Substitutions in a nanobody modelled against a RelE family toxin

The target was a type II toxin-antitoxin system RelE family toxin from Roseobacteraceae.

Target sequence: MKFEILFRSAAMKQFQALSKTDQRLVAAKIDKLGEDASPAGSKKLKGHDSLWRIRSGSLRVVYLQPDSEGRIFILKIGNRGRIYRNL

Starting nanobody, numbered sequentially like the target: EVQLLESGGGLVQAGDSLRLSCAASGRISGILNMGWFRQAPGKEREFVAAINMLLGDTYYADSVKGRFTISRDNAKNTVYLQMNSLKPEDTAIYYCAAARSFSPRLERLKERDFYWGQGTQVTVSS

Here is the predicted structure of the unmutated complex.
């Protein structure tokens, strides 16, 4: 495991609000970030140096590329239409 | 700072049940794993059980599988260890632990990634 994965409180609340099925699918995608911070289907967000997202169906996970200590912070989890607000 | 407060320890007889509680307070946002370790006299601290706070996945040491159950109450930021069919070998100080790291394999959490409680004594007489 290359990277330690940490959740900000907003992402934790958003994750907990997901259905059990979506939680499992999203968690599987997040877990892969521990081995590859830029997996297939990931995308850098314009206007933000370190902000990236991955997809799980209609859901997006917004995260930071690893810091100098090898930590990936999960910032937001939600649907496309709302997740990019207040970045 | 995260503070962990254990309760529920005591003296019981072999075959009895006991339930430990651990309440987390302070800067608890981002705690992704909580669990229990134990330390018997003259032995090293050993893993007992853990629960992922997001997924609810649980993991147990082989010595307690089928007898102990970890569970959580998110509203109270509390985890519980239900200990059934207790044996004299279960006698130890039980420590609550909490970590910010996400992991699909709870046994991979490093000691330095944990916040620790003060411990609660469990004594099982024959």
């Amino acid at each position: 495991m290359k990277f330690e994965i940490l959740f900000r409180s907003a992402a934790m609340k958003q994750f907990q609000a997901l259905s059990k099925t979506d939680q499992r699918l999203v968690a599987a995608k997040i877990d892969k970030l521990g081995e590859d911070a830029s997996p297939a289907g990931s995308k850098k967000l314009k206007g933000h140096d370190s902000l990236w997202r991955i997809r799980s169906g209609s859901l997006r996970v917004v995260y930071l590329q690893p810091d100098s200590e090898g930590r990936i912070f999960i910032l937001k989890i939600g649907n496309r239409g709302r997740i990019y607000r207040n970045l | 700072e995260v503070q962990l407060l254990e309760s529920g320890g005591g003296l019981v007889q072999a075959g009895d049940s006991l339930r430990l509680s651990c309440a987390a307070s302070g800067r608890i946002s981002g705690i992704l794993n909580m669990g229990w370790f134990r330390q018997a006299p003259g032995k090293e601290r050993e893993f007992v059980a853990a629960i992922n706070m997001l997924l609810g996945d649980t993991y147990y040491a082989d010595s307690v599988k089928g007898r102990f159950t970890i569970s959580r109450d998110n509203a109270k930021n509390t985890v519980y260890l239900q200990m059934n069919s207790l044996k004299p070998e279960d006698t130890a100080i039980y420590y609550c632990a909490a970590a910010r790291s996400f992991s699909p394999r709870l046994e991979r959490l490093k000691e330095r990634d944990f916040y620790w409680g003060q411990g609660t004594q469990v004594t099982v007489s024959s």

All structures and binding effects described here were computed, and none was measured at the bench.

Round 1 made L55I in CDR2 and S103G in CDR3. The nanobody's L55 had rested against target helix residues F15, Q23 and A27, while S103 had no stable partner. Predicted binding was reduced, and the starting sequence remained the working design. The variant could not be placed reliably on the target, leaving no contacts to explain the loss or assign it to either substitution.

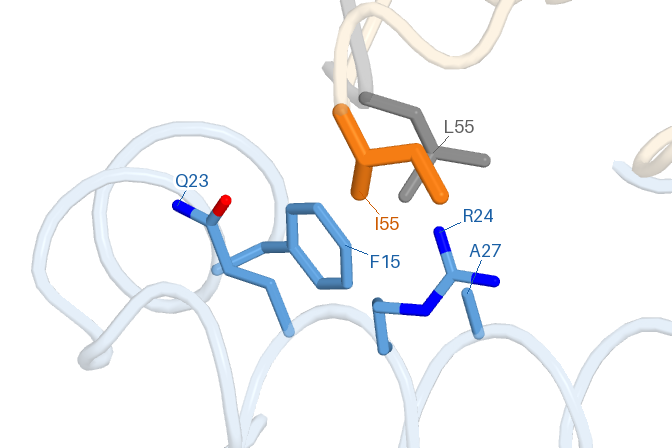
L55I beside target F15, Q23, R24 and A27, with the old side chain gray, the new one orange and target residues blue. Dashes in these pictures mark polar contacts in a single prediction; a bond that most other predictions lack is treated as absent in the text.

Round 2 combined D57L in CDR2 with S101I and F102I in CDR3. D57 had formed a salt bridge with target R24, and S101 a hydrogen bond with target E4. F102 had touched target I5, F7, A27 and D31, with a backbone hydrogen bond to I5. The set was predicted to be harmful and was dropped. No dependable complex emerged, but losing two polar side chains and an aromatic ring together could account for the result.

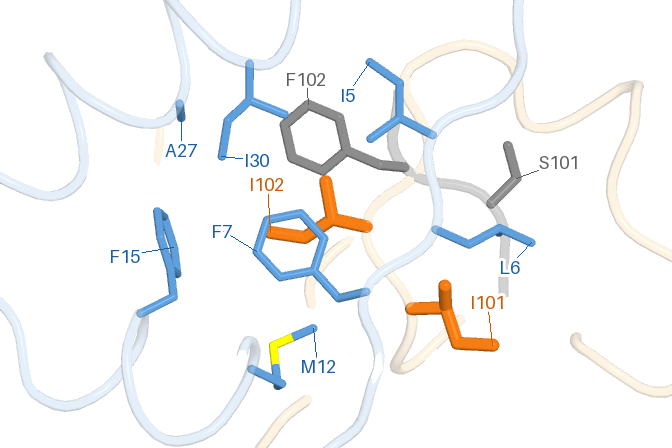
F102I and S101I with target I5, L6, F7, M12, F15, A27 and I30.

Round 3 paired L32Y in CDR1 with S103G. L32 had lain against target F7 and M12, and S103 had no lasting contact. Predicted binding improved, and both substitutions entered the working design. The nanobody shifted on the target. Y32 packed against I5 and F7 and hydrogen-bonded to the I5 backbone, while the G103 backbone bonded to target D31. Nanobody R27 and R100 formed salt bridges with target E4, and nanobody D113 no longer sat near that like charge. F102 lost its backbone bond to I5, and S101 its packing on E4. Better charge pairing and tyrosine's ability to both pack and hydrogen-bond probably outweighed these losses, though neither substitution was tested alone.

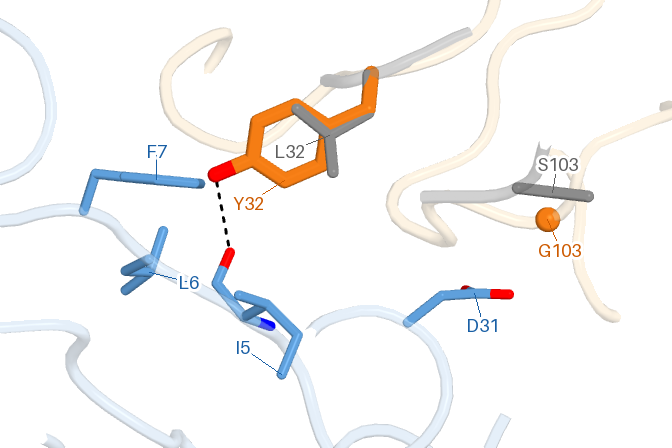
L32Y and S103G with target I5, L6, F7 and D31, the old nanobody laid onto the new pose.

Round 4 reversed two CDR3 charges with R100E and D113R. R100 had packed against target M1 and E4 and paired with the charge of E4, whereas D113 only grazed M1. The variant underperformed in silico and was set aside. In a shifted pose, E100 merely brushed target I5 and L6, and R113 reached E4 but lay near the like charge of target R71. The R27 salt bridge and Y32's contacts with I5 disappeared. F102 regained its backbone bond and nanobody P104 and K110 picked up packing, apparently too little to compensate.

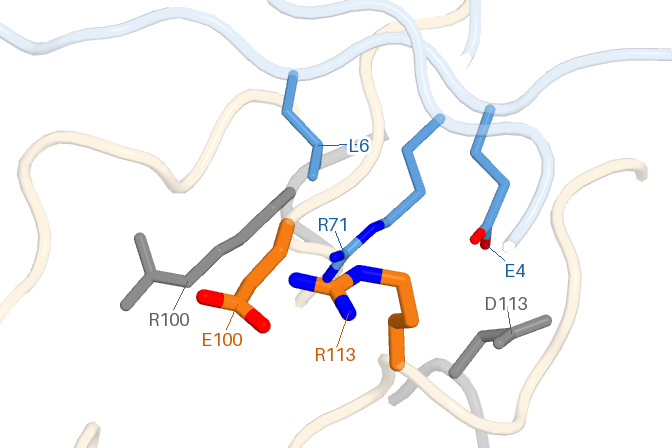
D113R and R100E with target E4, L6 and R71, the old nanobody laid onto the new pose.

Round 5 tested N52H alone, at a CDR2 position with no steady hold on the target. The variant was predicted to bind much more tightly and became the working design. H52 made no steady contact either, but the backbone of nearby L55 gained a hydrogen bond to target K20. Histidine may have supported a more suitable loop shape, although the contacts hardly explain so large a gain.

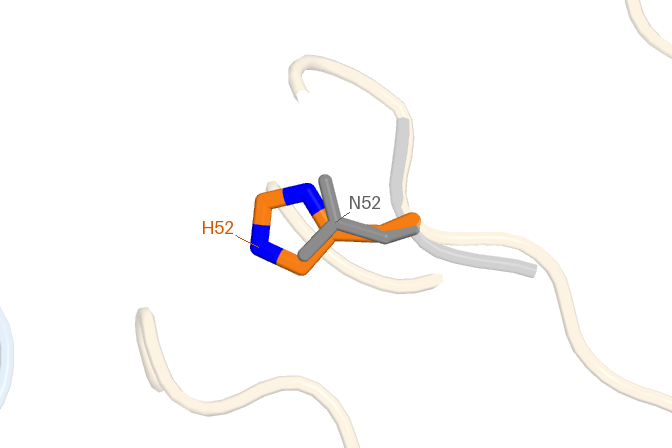
N52H, with no target residue close enough to be drawn.

Round 6 tried L54I in CDR2, where leucine had sat against the hydrophobic target residues F7, M12 and F15. Predicted binding was essentially unchanged, so L54 stayed. I54 kept M12 and F15 but not F7. Elsewhere, S101 gained a hydrogen bond to target D31 and F102 reached F15, while packing was lost between L55 and target A27 and between F102 and D31. These exchanges seem to have roughly cancelled.

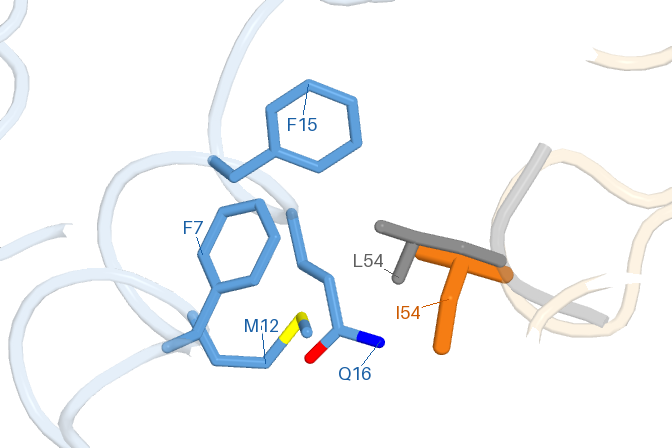
L54I with target F7, M12, F15 and Q16.

Round 7 introduced Y32K and L55F. Y32 had held target I5 and F7, and L55 had touched F15, Q23 and A27, with its backbone bonded to K20. The pair sharply reduced predicted binding and was discarded. The modelled placement was too uncertain to interpret. Lysine may have put a charge against hydrophobic residues, or phenylalanine may have crowded the helix.

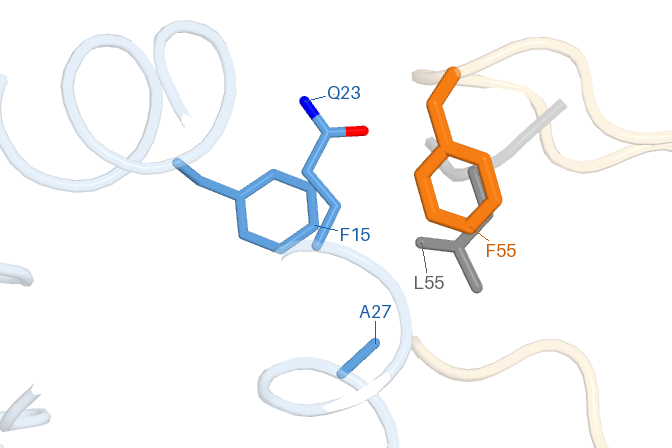
L55F with target F15, Q23 and A27.

Round 8 brought together L54F, R100M and F102Y. L54 had contacted target F7, M12 and F15, R100 had engaged M1 and E4, and F102 had nestled among F7, A27, I30 and D31. The variant was predicted to bind far more weakly and was not kept. It settled into no trustworthy pose. Extra bulk at 54 or a hydroxyl in the largely hydrophobic surroundings of 102 were plausible causes, but neither was isolated.

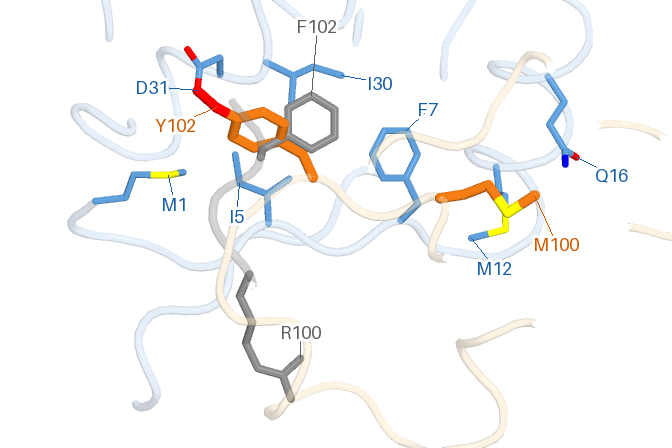
F102Y and R100M with target M1, I5, F7, M12, Q16, I30 and D31.

Round 9 made D57T and S101N. D57 had supplied the salt bridge to target R24, while S101 only skimmed target M1. These substitutions were predicted to be very harmful, and the working design stood. No reliable arrangement was found. Threonine cannot balance arginine's charge, which offered one explanation, though asparagine might also have fitted poorly at 101.

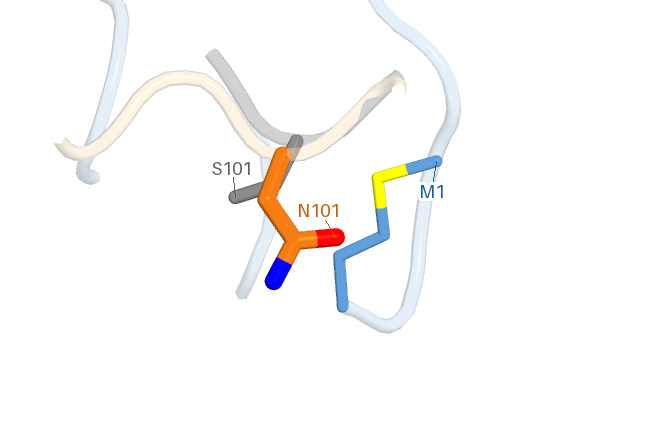
S101N near target M1, the variant laid onto the earlier design's pose.

Round 10 tested L54R, D57N and F102L. L54 and F102 had covered the hydrophobic surface around target F7, and D57 had paired with R24. Predicted binding fell steeply, and none of the three was retained. Without a credible complex, the cause could only be inferred: the set put a charge beside target M12 and F15, neutralized the partner of R24 and removed an aromatic ring.

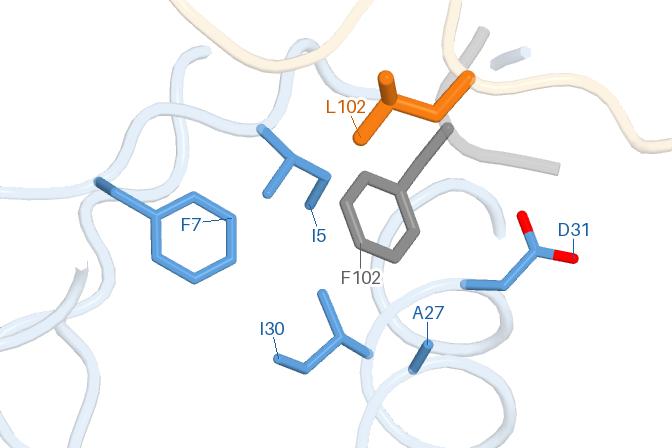
F102L with target I5, F7, A27, I30 and D31, the variant laid onto the earlier design's pose.

Round 11 combined G30S in CDR1 with R100M and G103T. Nanobody G30 had grazed target I5 and L6, R100 had engaged M1 and E4, and the G103 backbone had bonded to D31. The set was predicted to be harmless but offered no clear gain, so it was not adopted. S30 hydrogen-bonded to E4 and packed against E4 and L6. M100 kept the packing on M1 and E4 without the salt bridge, and T103 kept the backbone bond to D31 while adding a side-chain bond. The new hydrogen bonds may have offset the lost charge pair, and arginine at 100 appeared replaceable in this setting.

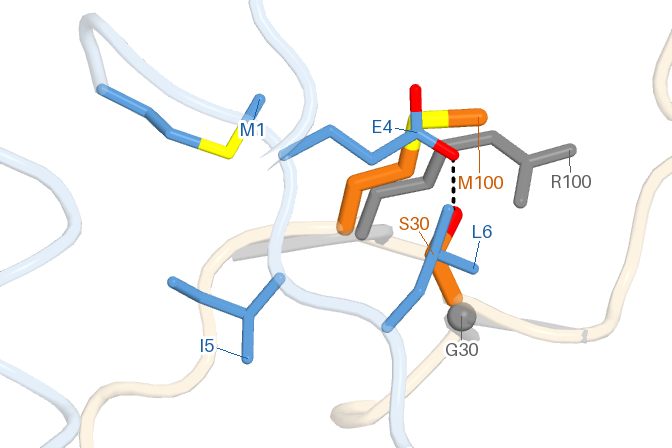
G30S and R100M with target M1, E4, I5 and L6.

Round 12 made Y32L, R100S and P104T. Y32 had held target I5 and F7, and R100 had held M1 and E4, while P104 in CDR3 had no persistent contact. The variant underperformed badly in silico and was dropped. Its position on the target was unresolved. Leucine could not supply tyrosine's hydrogen bond and serine lacked arginine's reach, so the grip around target E4 and I5 may have loosened from two sides.

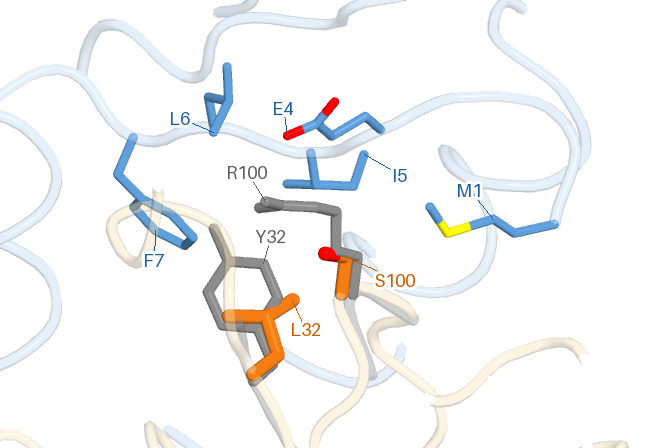
Y32L and R100S with target M1, E4, I5, L6 and F7, the variant laid onto the earlier design's pose.

Round 13 tested P104S alone, replacing a proline that had no regular target partner. Predicted binding stayed about level, and P104 was kept. S104 made only glancing contact with target D31, suggesting that the proline ring contributed little here.

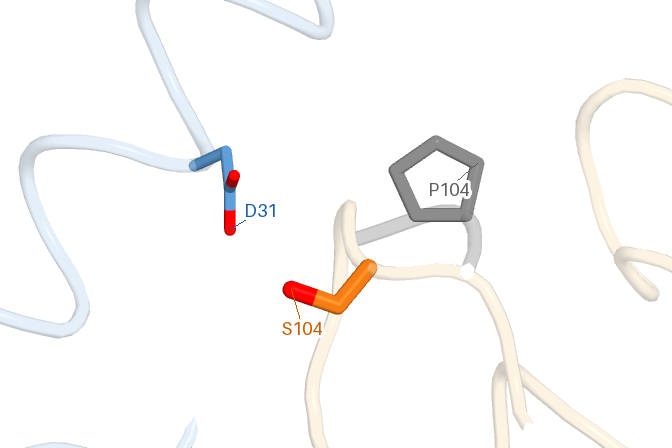
P104S near target D31.

Round 14 joined I28T in CDR1 with L54I and L55I. I28 had no steady contact, L54 had touched target F7, M12 and F15, and L55 had touched F15, Q23 and A27 and bonded to K20. The combination was predicted to be helpful, and all three entered the working design. T28 still had no steady partner. I54 packed against M12 and F15, and I55 against F15 and Q23, keeping the backbone bond to K20. As in round 6, S101 bonded to target D31 and F102 traded its D31 packing for F15. Because L54I alone had been neutral, the gain probably involved one or both of the other substitutions, but the contacts did not show how. L55I had also been part of the round 1 loss, so its effect may depend on the surrounding sequence.

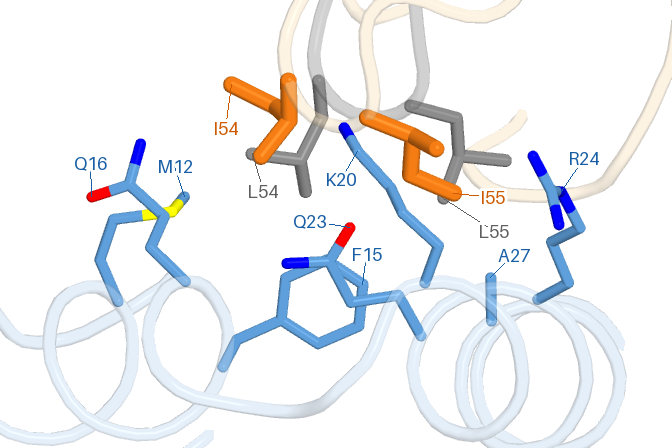
L55I and L54I with target M12, F15, Q16, K20, Q23, R24 and A27.

Round 15 made I55L, R100N and P104G. I55 had contacted target F15, Q23 and K20, R100 had engaged M1 and E4, and P104 had no fixed partner. Predicted binding was greatly reduced, and the set was rejected. L55 made the same contacts as I55. N100 still touched M1 and E4 and bonded to the target I5 backbone, but its salt bridge was gone. Nanobody R27 also lost its bridge to E4 and lay near the like charge of target R71. Leaving E4 without these positive partners seemed the likeliest cause, and glycine may also have loosened CDR3.

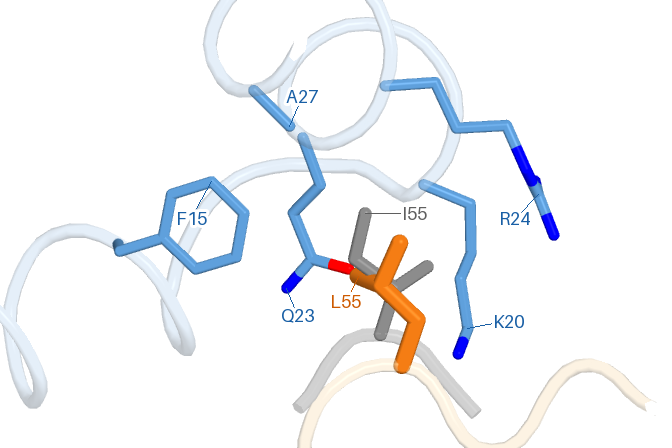
I55L with target F15, K20, Q23, R24 and A27.

Round 16 shortened two CDR3 side chains with R105A and L106G. Neither had made sustained contact with the target. The variant performed about the same in silico and was not carried forward. The new residues were likewise out of steady contact, and S101 lost its hydrogen bond to target D31. Neither the two side chains nor that bond appeared essential.

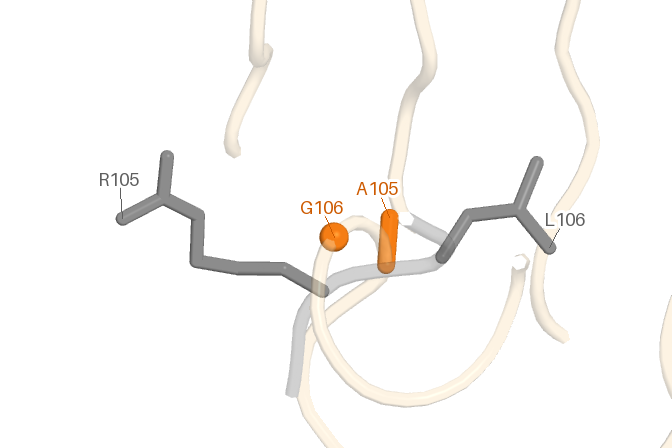
R105A and L106G, with no target residue close enough to be drawn.

Round 17 introduced Y32I, I55Y and D57W. Y32 had engaged target I5 and F7, I55 had engaged F15, Q23 and K20, and D57 had paired with R24. Much weaker binding was predicted, so the working design was left as it was. No convincing complex was modelled. Two large rings may have crowded the target helix, and the side chains needed for the I5 hydrogen bond and the R24 salt bridge were also gone.

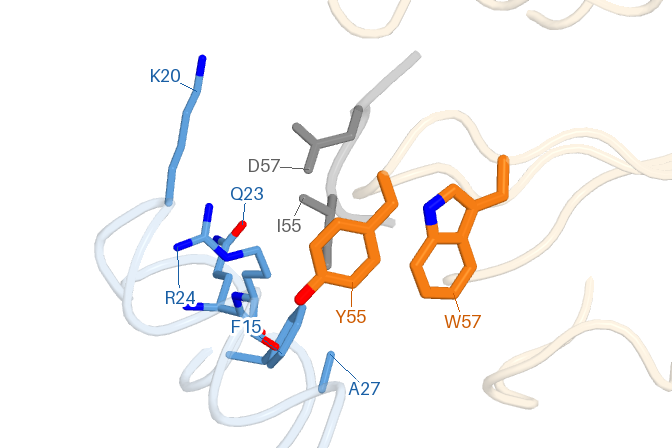
I55Y and D57W with target F15, K20, Q23, R24 and A27.

Round 18 paired R100P with G103S. R100 had packed against target M1 and E4 and formed a salt bridge with E4, and the G103 backbone had bonded to D31. The pair was predicted to be strongly harmful and was dropped. P100 touched only M1, while S103 kept the backbone bond and added packing on D31. Since threonine at 103 had been tolerated in round 11, suspicion fell mainly on proline, which gave up E4 and may have constrained the loop.

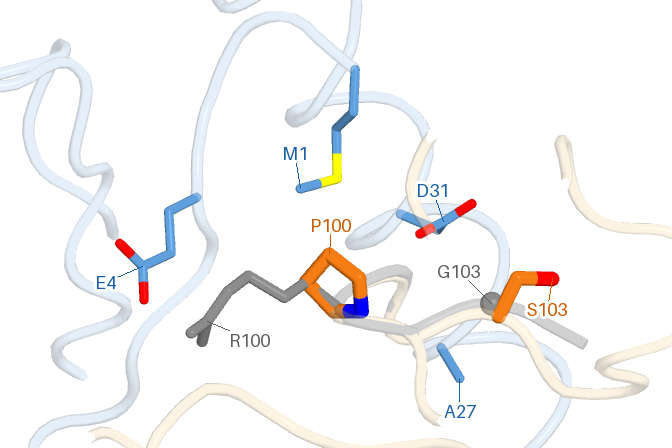
R100P and G103S with target M1, E4, A27 and D31.

The best design overall came from round 14 and carried I28T, L32Y, N52H, L54I, L55I and S103G. Its interface was modelled with confidence, and it was predicted to bind much more tightly than the starting nanobody.

Final sequence: EVQLLESGGGLVQAGDSLRLSCAASGRTSGIYNMGWFRQAPGKEREFVAAIHMIIGDTYYADSVKGRFTISRDNAKNTVYLQMNSLKPEDTAIYYCAAARSFGPRLERLKERDFYWGQGTQVTVSS

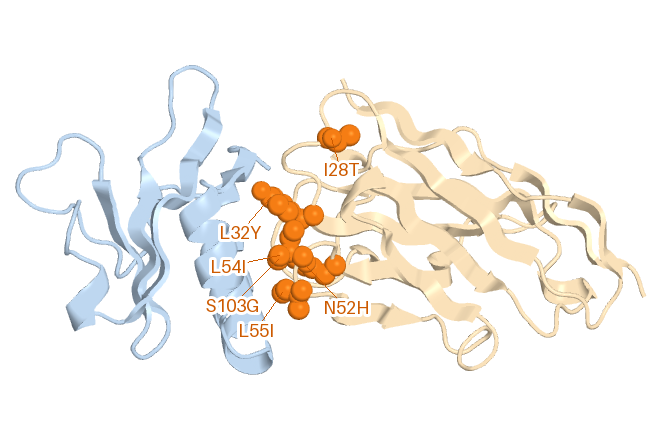
The whole final complex, with the target pale blue, the nanobody pale orange and side chains that differ from the start as orange spheres.

Taken together, the predictions favored hydrophobic cover for target F7, M12, F15, A27 and I30, supplied by nanobody F102 and medium-sized aliphatic side chains at 54 and 55. They favored tyrosine at 32, packing on target I5 and F7 and bonding to the I5 backbone. Around this core they favored aspartate at 57 opposite target R24, arginines at 27 and 100 opposite target E4, and backbone hydrogen bonds from 55 to target K20 and from 102 and 103 to target D31. Histidine at 52 was strongly favored despite making no steady contact, while positions 104 to 106 tolerated some change.

The predictions disfavored aromatic bulk at 54 or 55, added charge against the hydrophobic patch, replacement of Y32, D57 or F102, and shortening or reversing the charge of R100, where only methionine was tolerated. They also argued against placing a positive side chain near target R71. These warnings came from substitutions made in groups, so each is less certain for any single position.